# Reading a Nanobody Interface, One Mutation at a Time

The target is a single-stranded DNA-binding protein from Actinomycetes, possibly just one domain of it. The binder is a nanobody, a single antibody domain that reaches its target mainly through three loops: CDR1, CDR2 and CDR3. Residues are numbered sequentially along each chain shown, not by an antibody scheme.

Target sequence: MYGKLTERQWKLIAKNPDSYTGRTYVVYGQVTQFDAATGTDAFRANVGGRNLTYEFEYDTNTLLQGDAGRLSDLVQDDEFQAKVTVLGSFSYDTQIGGETTVPLLRVDSIKVL

Starting nanobody, the first template: QVQLVESGGGVVQTGDSLMLSCTVSGHTFSFFRKGWFRQTPRKQREFVAAIDGISGRTIYGNSVKGRFTVSRDNAKNMVYLRMNSLKPEDTAVYFCAVSGPKNTSASDPSEYLYWGQGTQVTVSS

Predicted starting complex, target first:
């Protein structure tokens, strides 16, 4: 139902998330932003395919969204394990100029570690 | 099911102010760009304003720059358009819209995936 990943498999997904739309995986990460600007049903995180020893090792900037009730116990800097559905790529302009493209994931379940 | 519902339209006089609201429901669109467009009979939709979902940066059409302000409140899933110094040429049906996930032109209506039904604003002389 939700596939386990190697770090290499995660890097392949993150390189082109549109090719993986609708697929389901277990991912890990650390919340980088969850506040009024993201709203109650969305947050930003650095994400990886495995539970990593140090939080700075999560290095994929990722947008996540889901049911607000499911996300209610989450705060910035929390490390998590999540069952996710890939929604595709999301592109936006950065504050320093230029464009970035990141994975957009739907959280189907989430656990604070 | 995605729904966008505009409110706050009405009949006002030249020089008046008016605030439009748009409720976005049915899906999470906090990260997505929101836009306002307007249309009169027999014309294509004209870009009014947009606000980026991540940065909050705003862009305005030339005819409204300096008079209109777009804002959002992601905690309430609301988008707003404050319209000051209204003129008869601002008379139109105003639509809110949500973009797709790709970073494309904010002013191109074909890049917006979901649209409200619109609210009428009429500015009398």
């Amino acid at each position: 139902m939700y596939g386990k990943l190697t770090e290499r498999q995660w890097k392949l997904i993150a390189k082109n998330p549109d090719s993986y739309t609708g697929r389901t995986y277990v991912v890990y990460g650390q919340v980088t932003q969850f506040d009024a600007a993201t709203g109650t049903d969305a947050f930003r995180a650095n994400v990886g395919g495995r539970n990593l020893t140090y939080e700075f090792e999560y290095d994929t900037n990722t947008l996540l969204q889901g049911d607000a009730g499911r996300l209610s116990d989450l705060v910035q800097d929390d490390e998590f394990q999540a069952k996710v559905t890939v929604l595709g790529s999301f592109s936006y302009d950065t504050q320093i100029g230029g464009e970035t493209t990141v994975p957009l994931l739907r959280v189907d379940s989430i656990k604070v570690l | 099911q995605v729904q966008l519902v505009e409110s706050g339209g009405g009949v006002v006089q030249t020089g008046d102010s008016l605030m439009l609201s748009c409720t976005v429901s049915g899906h999470t669109f906090s990260f997505f760009r929101k836009g306002w467009f307007r249309q009169t009979p027999r014309k294509q939709r004209e870009f009014v304003a947009a606000i980026d979902g991540i940065s909050g940066r705003t862009i305005y059409g030339n005819s409204v720059k300096g008079r209109f302000t777009v804002s959002r409140d992601n905690a309430k899933n609301m988008v707003y358009l404050r319209m000051n110094s209204l003129k008869p040429e601002d008379t139109a049906v105003y639509f809110c819209a949500v973009s797709g996930p790709k970073n494309t032109s904010a002013s191109d209506p074909s890049e917006y995936l979901y649209w409200g039904q619109g609210t009428q604003v009429t500015v009398s002389s």

The site poses a mixed chemical problem. Target residues A42, F43, L63, F90 and L104 offer a greasy surface, but the acids D18, D41, D93 and E99 lie around it, and stretches of exposed backbone want hydrogen-bonding partners. A binder has to bury oily side chains and satisfy polar groups within the same small footprint.

The first template divides this work among its loops. In CDR1, F31 and F32 cover the greasy surface while T28 and S30 handle polar groups nearby. In CDR2, I54 adds more greasy contact. In CDR3, P101, K102 and N103 meet F90, D18 and the D93/E99 region.

Each mutant below is compared with the template of the moment, which changes only when a mutant is predicted to do better. Every verdict on binding is a computational call, based on how a structure prediction model scores the interface; the structures are modelled too, and nothing here is measured.

## 1. K102S in CDR3

K102S vs. the template: much weaker, by the model's prediction. The template stays as it is.

In the template, K102 forms a salt bridge with target D18, and its side chain also hydrogen-bonds to the backbone of S89. In the mutant, the model finds no reliable placement for S102, so its new contacts can't be read. The likely reason for the drop is charge: serine is short and neutral, and it cannot form a salt bridge with an aspartate.

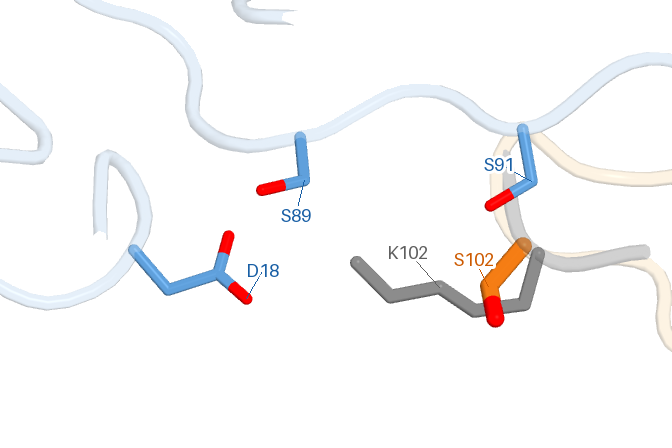
Close-up of K102S with target residues D18, S89 and S91; the old side chain is gray, the new one orange and the target blue. These views use one predicted model apiece and draw its polar contacts as dashes; the description keeps to bonds found in a majority of the models.

## 2. S30V in CDR1 with N103W in CDR3

Think of S30V plus N103W as a predicted downgrade to binding, and a large one. The template is kept.

S30 starts with a side-chain hydrogen bond to the backbone of T38; V30 only rests against T38. N103 starts with hydrogen bonds to D93 and E99 and contacts with S91, Y92 and E99. W103 lies against S91, Y92 and D93 and hydrogen-bonds to the backbone of S91, but loses its link to E99. R33 gains a salt bridge with D93, which does not make up the difference. A plausible reading is that greasier side chains give up polar bonds here, though the pair can't say which mutation costs more.

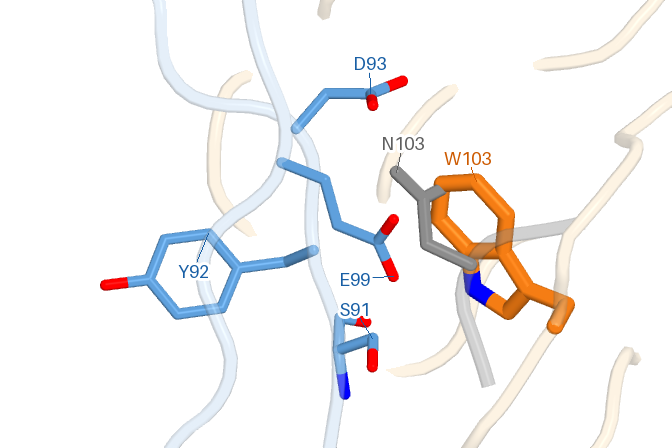
Close-up of N103W with target residues S91, Y92, D93 and E99.

## 3. F31E in CDR1 with I54M in CDR2

With the template as the baseline, F31E plus I54M sharply lowers predicted affinity for the target. The template does not change.

F31 is the template's broadest greasy contact, touching A42, F43, R44, L63 and F90. I54 sits beside it, against L63, F90 and Y92. Neither E31 nor M54 settles into a position the model trusts. The glutamate is the likelier problem, since it brings a negative charge to a largely greasy surface, but I54M is not tested separately.

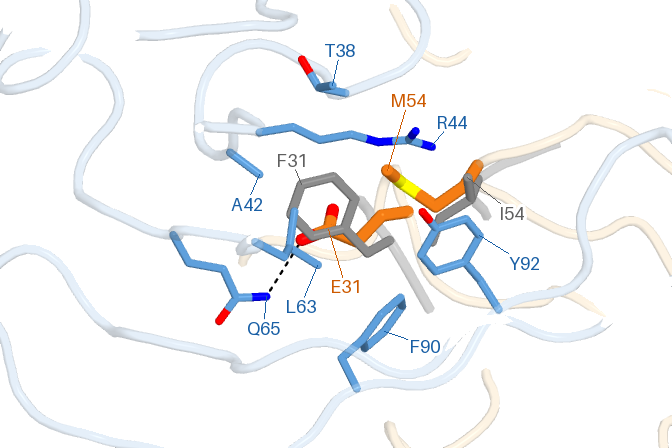
Close-up of F31E and I54M with target residues T38, A42, R44, L63, Q65, F90 and Y92.

## 4. I54L in CDR2

Per the model, I54L probably lowers affinity for the target by a wide margin. The template carries on unchanged.

I54 touches L63, F90 and Y92. L54 keeps Y92, picks up T38 and loses both L63 and F90. The effects spread into CDR1, where T28 no longer rests against D41 and Q65, and F31 lets go of F43. New contacts appear as well, including a salt bridge between R33 and D93. Isoleucine and leucine are equally large and similarly greasy, so the difference probably lies in where the side chain branches.

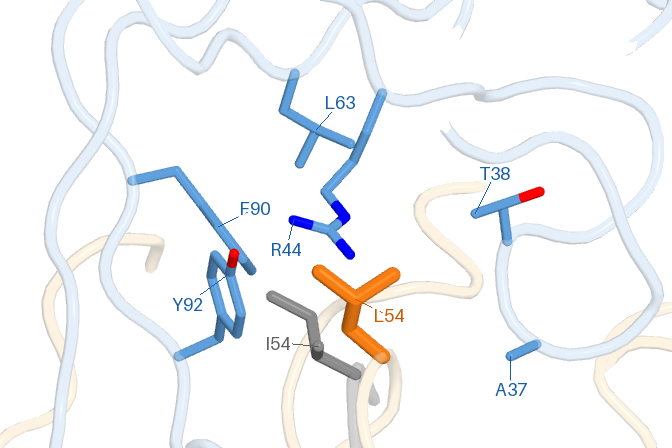
Close-up of I54L with target residues A37, T38, R44, L63, F90 and Y92.

## 5. P101V in CDR3

P101V vs. the template: much weaker, as predicted. The template holds.

P101 lies against F90, and its backbone pairs with the backbone of S91 through a hydrogen bond. The model gives V101 no dependable position. Valine is greasy too, so lost greasiness is a poor explanation. Proline's ring makes the chain stiffer than valine does, and losing that stiffness may unsettle the loop.

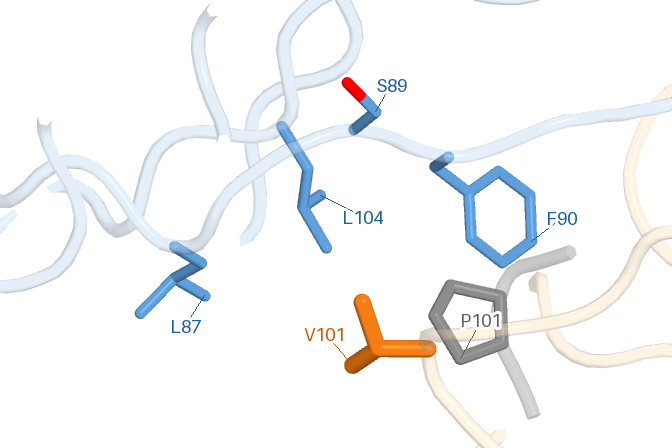
Close-up of P101V with target residues L87, S89, F90 and L104.

## 6. T28S in CDR1

Think of T28S as a predicted upgrade to binding. The mutant becomes the new template, so position 28 now carries serine.

T28 hydrogen-bonds to D41 and rests against D41 and Q65, and S28 does exactly the same. Serine keeps threonine's hydroxyl and drops a methyl group. The listed contacts therefore don't explain the gain; at most, they show that the extra methyl isn't needed for them.

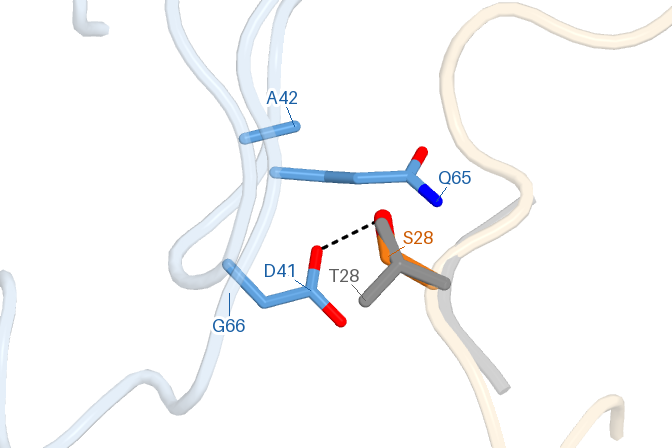
Close-up of T28S with target residues D41, A42, Q65 and G66.

## 7. S28Q in CDR1 with N103D in CDR3

With the new template as the baseline, S28Q plus N103D greatly lowers predicted affinity for the target. The template stays.

Q28 still rests against D41 and Q65, but swaps the hydrogen bond to D41 for one to the backbone of G66. D103 keeps only slight contact with S91 and E99, where N103 had hydrogen bonds to D93 and E99. Charge offers a simple inference: aspartate is negative, and so are both of those target residues. The cost of S28Q itself remains unknown.

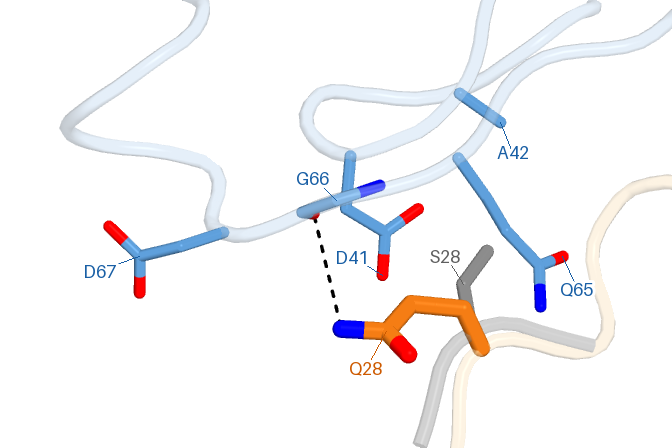
Close-up of S28Q with target residues D41, A42, Q65, G66 and D67.

## 8. S30N in CDR1 with N103H in CDR3

Per the model, S30N plus N103H probably lowers affinity for the target, again by a large amount. The template is retained.

N30 preserves the side-chain hydrogen bond to the backbone of T38. H103 still bonds to D93 and touches S91 and E99, but it loses the hydrogen bond to E99 and the contact with Y92. R33 and D52 both gain links to D93. The visible losses are mostly at position 103, which hints that histidine is a poorer fit there, but this pair alone can't separate the two mutations.

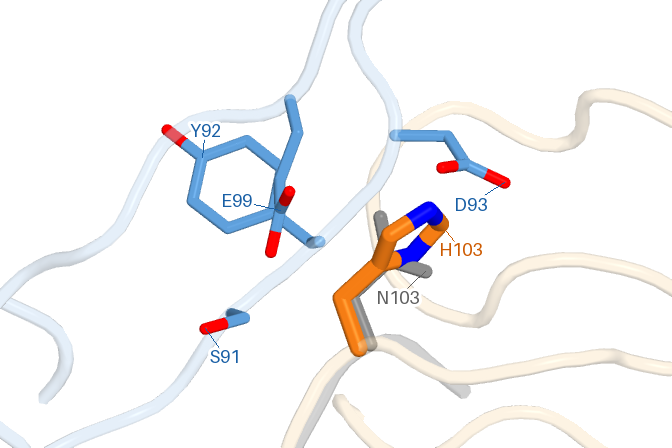
Close-up of N103H with target residues S91, Y92, D93 and E99.

## 9. S28R and F31I, both in CDR1

S28R plus F31I vs. the template: much weaker, the model predicts. The template is not replaced.

R28 forms a salt bridge with D67 and a hydrogen bond from its own backbone to Q65, while the former contacts with D41 disappear. I31 touches L63, Q65 and F90 but no longer reaches A42, F43 or R44. K102 also loses its hydrogen bond to the backbone of S89. One inference is that isoleucine, smaller than phenylalanine and not aromatic, covers too little of the greasy surface. The new salt bridge does not offset the combined losses.

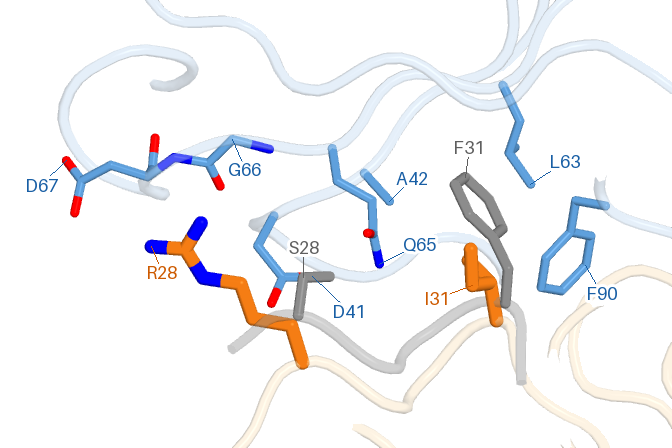
Close-up of S28R and F31I with target residues D41, A42, L63, Q65, G66, D67 and F90.

## 10. S28G in CDR1 with P101V in CDR3

Think of S28G plus P101V as a predicted downgrade to binding, and a severe one. The template continues.

G28 has no side chain to offer, though its backbone hydrogen-bonds to D41. V101 is placed this time, and it keeps both the contact with F90 and the backbone pairing with S91. Contacts at position 101 therefore don't explain the result. P101V was also predicted to be costly alone, in the first template, so it may well contribute here; the share due to S28G is unclear.

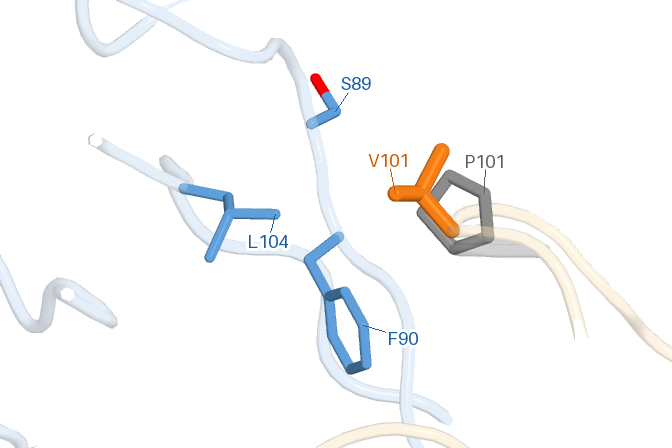
Close-up of P101V with target residues S89, F90 and L104.

## 11. R57Y in CDR2

With the template as the baseline, R57Y lowers predicted affinity for the target, plainly but not drastically. The template remains.

R57 makes only light contact with D93, T94 and Q95. Y57 sits more firmly against D93 and G97, yet N103 loses its contact and hydrogen bond with E99. More local contact does not bring a better prediction. Perhaps the positive charge of arginine suits the neighborhood of D93 better than a neutral ring does.

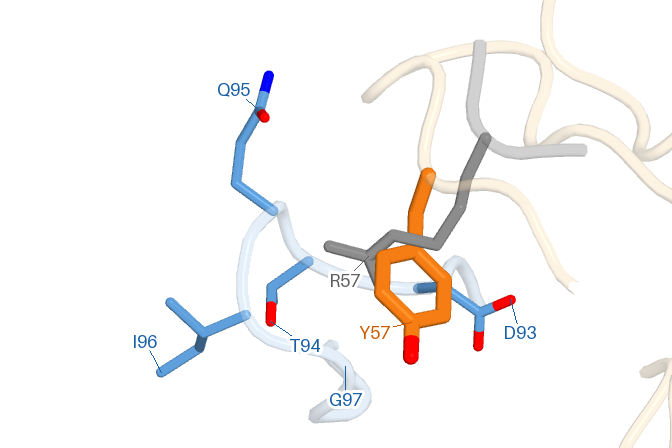
Close-up of R57Y with target residues D93, T94, Q95, I96 and G97.

## 12. F32W in CDR1 with K102S in CDR3

Per the model, F32W plus K102S probably lowers affinity for the target to a large degree. The template is unchanged.

F32 lies against F90 and L104, and K102 holds D18 and the backbone of S89. Neither replacement has a placement the model is sure of. Losing the lysine's charge is the likeliest contributor, since K102S alone brought a large predicted loss in the first template. That leaves the effect of F32W open.

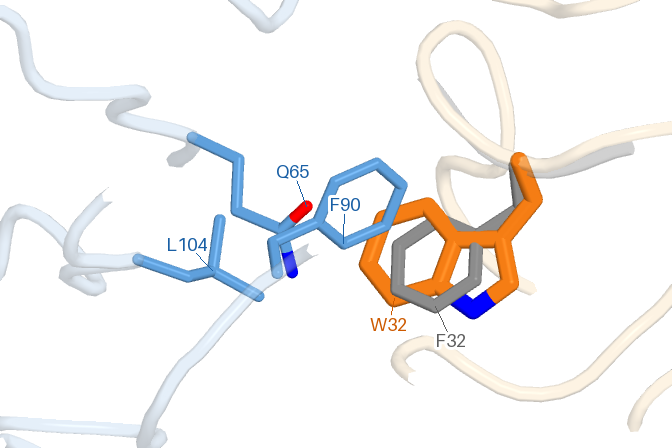
Close-up of F32W with target residues Q65, F90 and L104.

## 13. S28N in CDR1 with I54V in CDR2

S28N plus I54V vs. the template: stronger, by prediction. This mutant becomes the new template, carrying N28 and V54.

The side chain of N28 hydrogen-bonds to D41 and to the backbones of D41 and G66, while its own backbone also bonds to D41. It rests against Q65 and G66. V54 keeps L63 and Y92 and adds R44. R33 gains a salt bridge with D93, but that link also appears in several weaker mutants, so it can't account for the gain by itself. Asparagine's compact polar group probably helps with the hydrogen bonds, but the two mutations arrive together and neither can claim the credit.

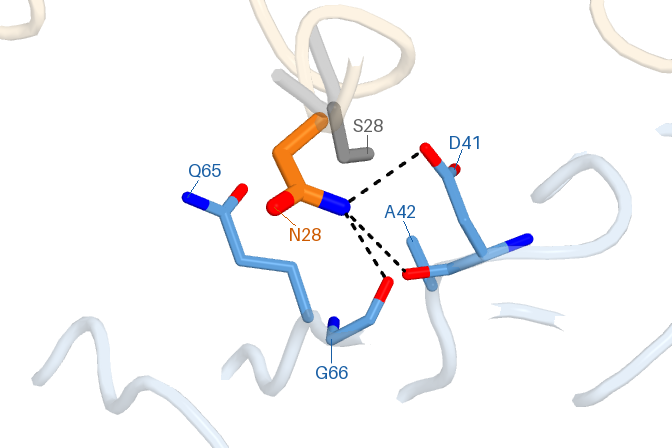
Close-up of S28N with target residues D41, A42, Q65 and G66.

## 14. N28T and F31I, both in CDR1

Think of N28T plus F31I as a strong predicted downgrade to binding. The template keeps N28 and F31.

T28 only rests against D41, without the hydrogen bonds N28 makes to D41 and G66. I31 keeps L63 and F90 but loses A42, F43, R44 and L104. V54 also loses R44. The simplest inference is that both polar bonding and greasy coverage shrink together, with no way to divide the cost.

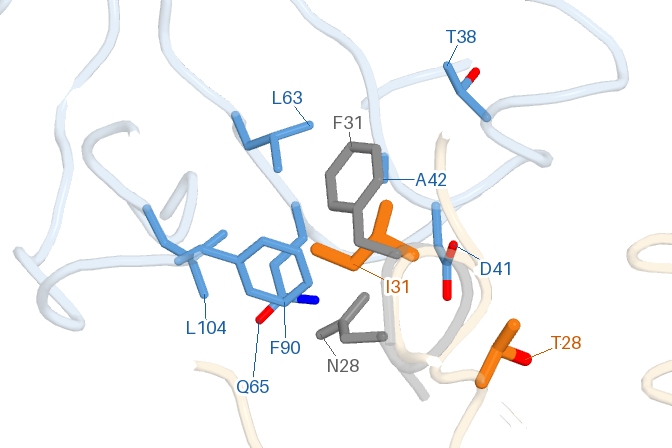
Close-up of N28T and F31I with target residues T38, D41, A42, L63, Q65, F90 and L104.

## 15. F32W in CDR1 with D52G in CDR2

With the template as the baseline, F32W plus D52G strongly lowers predicted affinity for the target. The template stands.

W32 actually gains ground, touching Q65 and L104 as well as F90. D52, by contrast, starts with a side-chain hydrogen bond to the backbone of D93 and contacts with Y92 and D93, despite its negative charge lying near that of D93. G52 has no steady contact at all. Glycine lacks a side chain to replace those links, which may explain much of the loss, though F32W is not cleared.

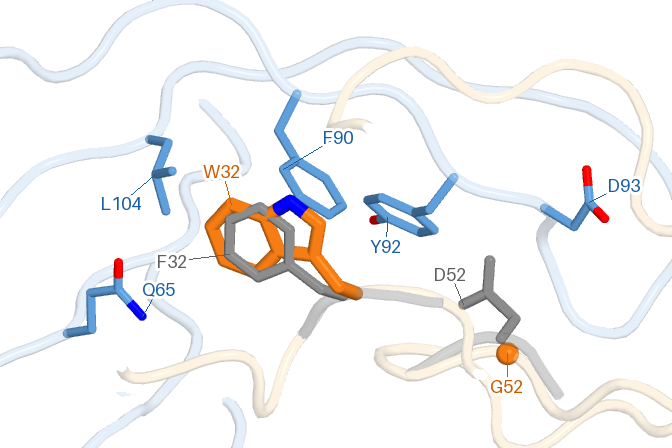
Close-up of F32W and D52G with target residues Q65, F90, Y92, D93 and L104.

## 16. S30N in CDR1

Per the model, S30N probably does not alter affinity for the target. The template keeps S30.

Both side chains hydrogen-bond to D41 and to the backbone of T38. The one listed loss is a neighboring bond, from the side chain of N28 to the backbone of D41. Serine and asparagine are both small and polar, which probably lets them do the same job. This also makes N103H the stronger suspect in the earlier S30N pair, although that pair was judged in a different template.

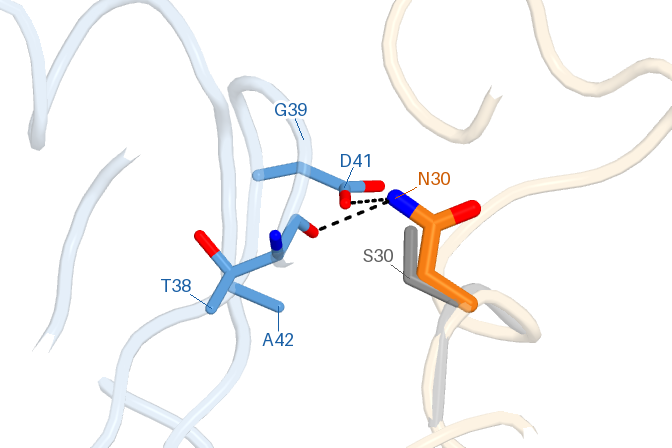
Close-up of S30N with target residues T38, G39, D41 and A42.

## 17. F31I in CDR1 with K102R in CDR3

F31I plus K102R vs. the template: much weaker, according to the prediction. The template keeps F31 and K102.

I31 again holds L63 and F90 while losing A42, F43, R44 and L104. R102 keeps the salt bridge with D18 and rests against S89, but no longer hydrogen-bonds to its backbone. Since the positive charge is preserved, the smaller greasy side chain at position 31 is a likely contributor. K102R is not isolated, so its cost is unknown.

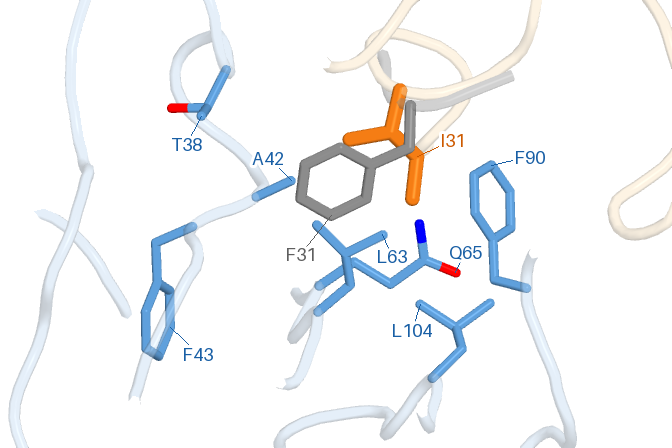
Close-up of F31I with target residues T38, A42, F43, L63, Q65, F90 and L104.

## The final template

The best design overall is the template set by S28N plus I54V. It differs from the starting nanobody at two positions, T28N and I54V, and is predicted to bind far better than that start.

Final sequence: QVQLVESGGGVVQTGDSLMLSCTVSGHNFSFFRKGWFRQTPRKQREFVAAIDGVSGRTIYGNSVKGRFTVSRDNAKNMVYLRMNSLKPEDTAVYFCAVSGPKNTSASDPSEYLYWGQGTQVTVSS

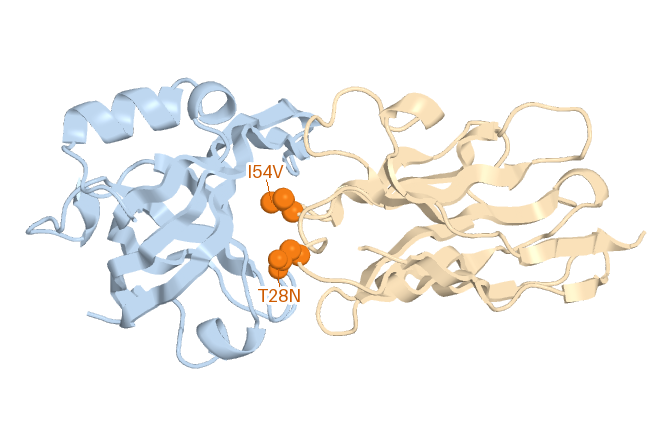
The whole final complex, with the target in pale blue, the binder in pale orange and the side chains that differ from the start as orange spheres.

## What this target wants from a binder

The predictions favor a greasy center held in place by specific polar contacts. At the center, position 31 favors phenylalanine, which spreads across A42, F43, R44, L63, F90 and L104. Isoleucine appears there in three mutants and glutamate in one, all much weaker by prediction, though always with a second mutation. F32 is also worth keeping, since tryptophan appears only in two weak pairs and its own effect is unresolved. At position 54, shape seems to matter as much as greasiness: leucine alone is costly, while valine belongs to the pair that improves the template.

Around that center, position 28 favors a small polar side chain near D41 and G66. Serine beats threonine in a direct comparison, and asparagine arrives in the successful pair. Glutamine, arginine and glycine appear only in weaker pairs, so they are doubtful rather than excluded. Position 30 accepts serine or asparagine equally well, both reaching the backbone of T38.

In CDR3, K102 should keep its positive charge for D18; serine is costly there, and arginine is unproven. P101 is best left as proline. N103 looks well suited to its polar, acidic surroundings, as aspartate, histidine and tryptophan all appear in weaker pairs. In CDR2, arginine is preferred to tyrosine at position 57, and D52 deserves caution because its only replacement, glycine, came in a weak pair.

The broader lesson is that new contacts do not guarantee a better prediction. The salt bridge between R33 and D93 appears in strong and weak mutants alike, and tyrosine at position 57 gains contact yet loses ground. The predictions favor protecting F31, P101 and K102 first, then making small polar adjustments at the edge, near D41.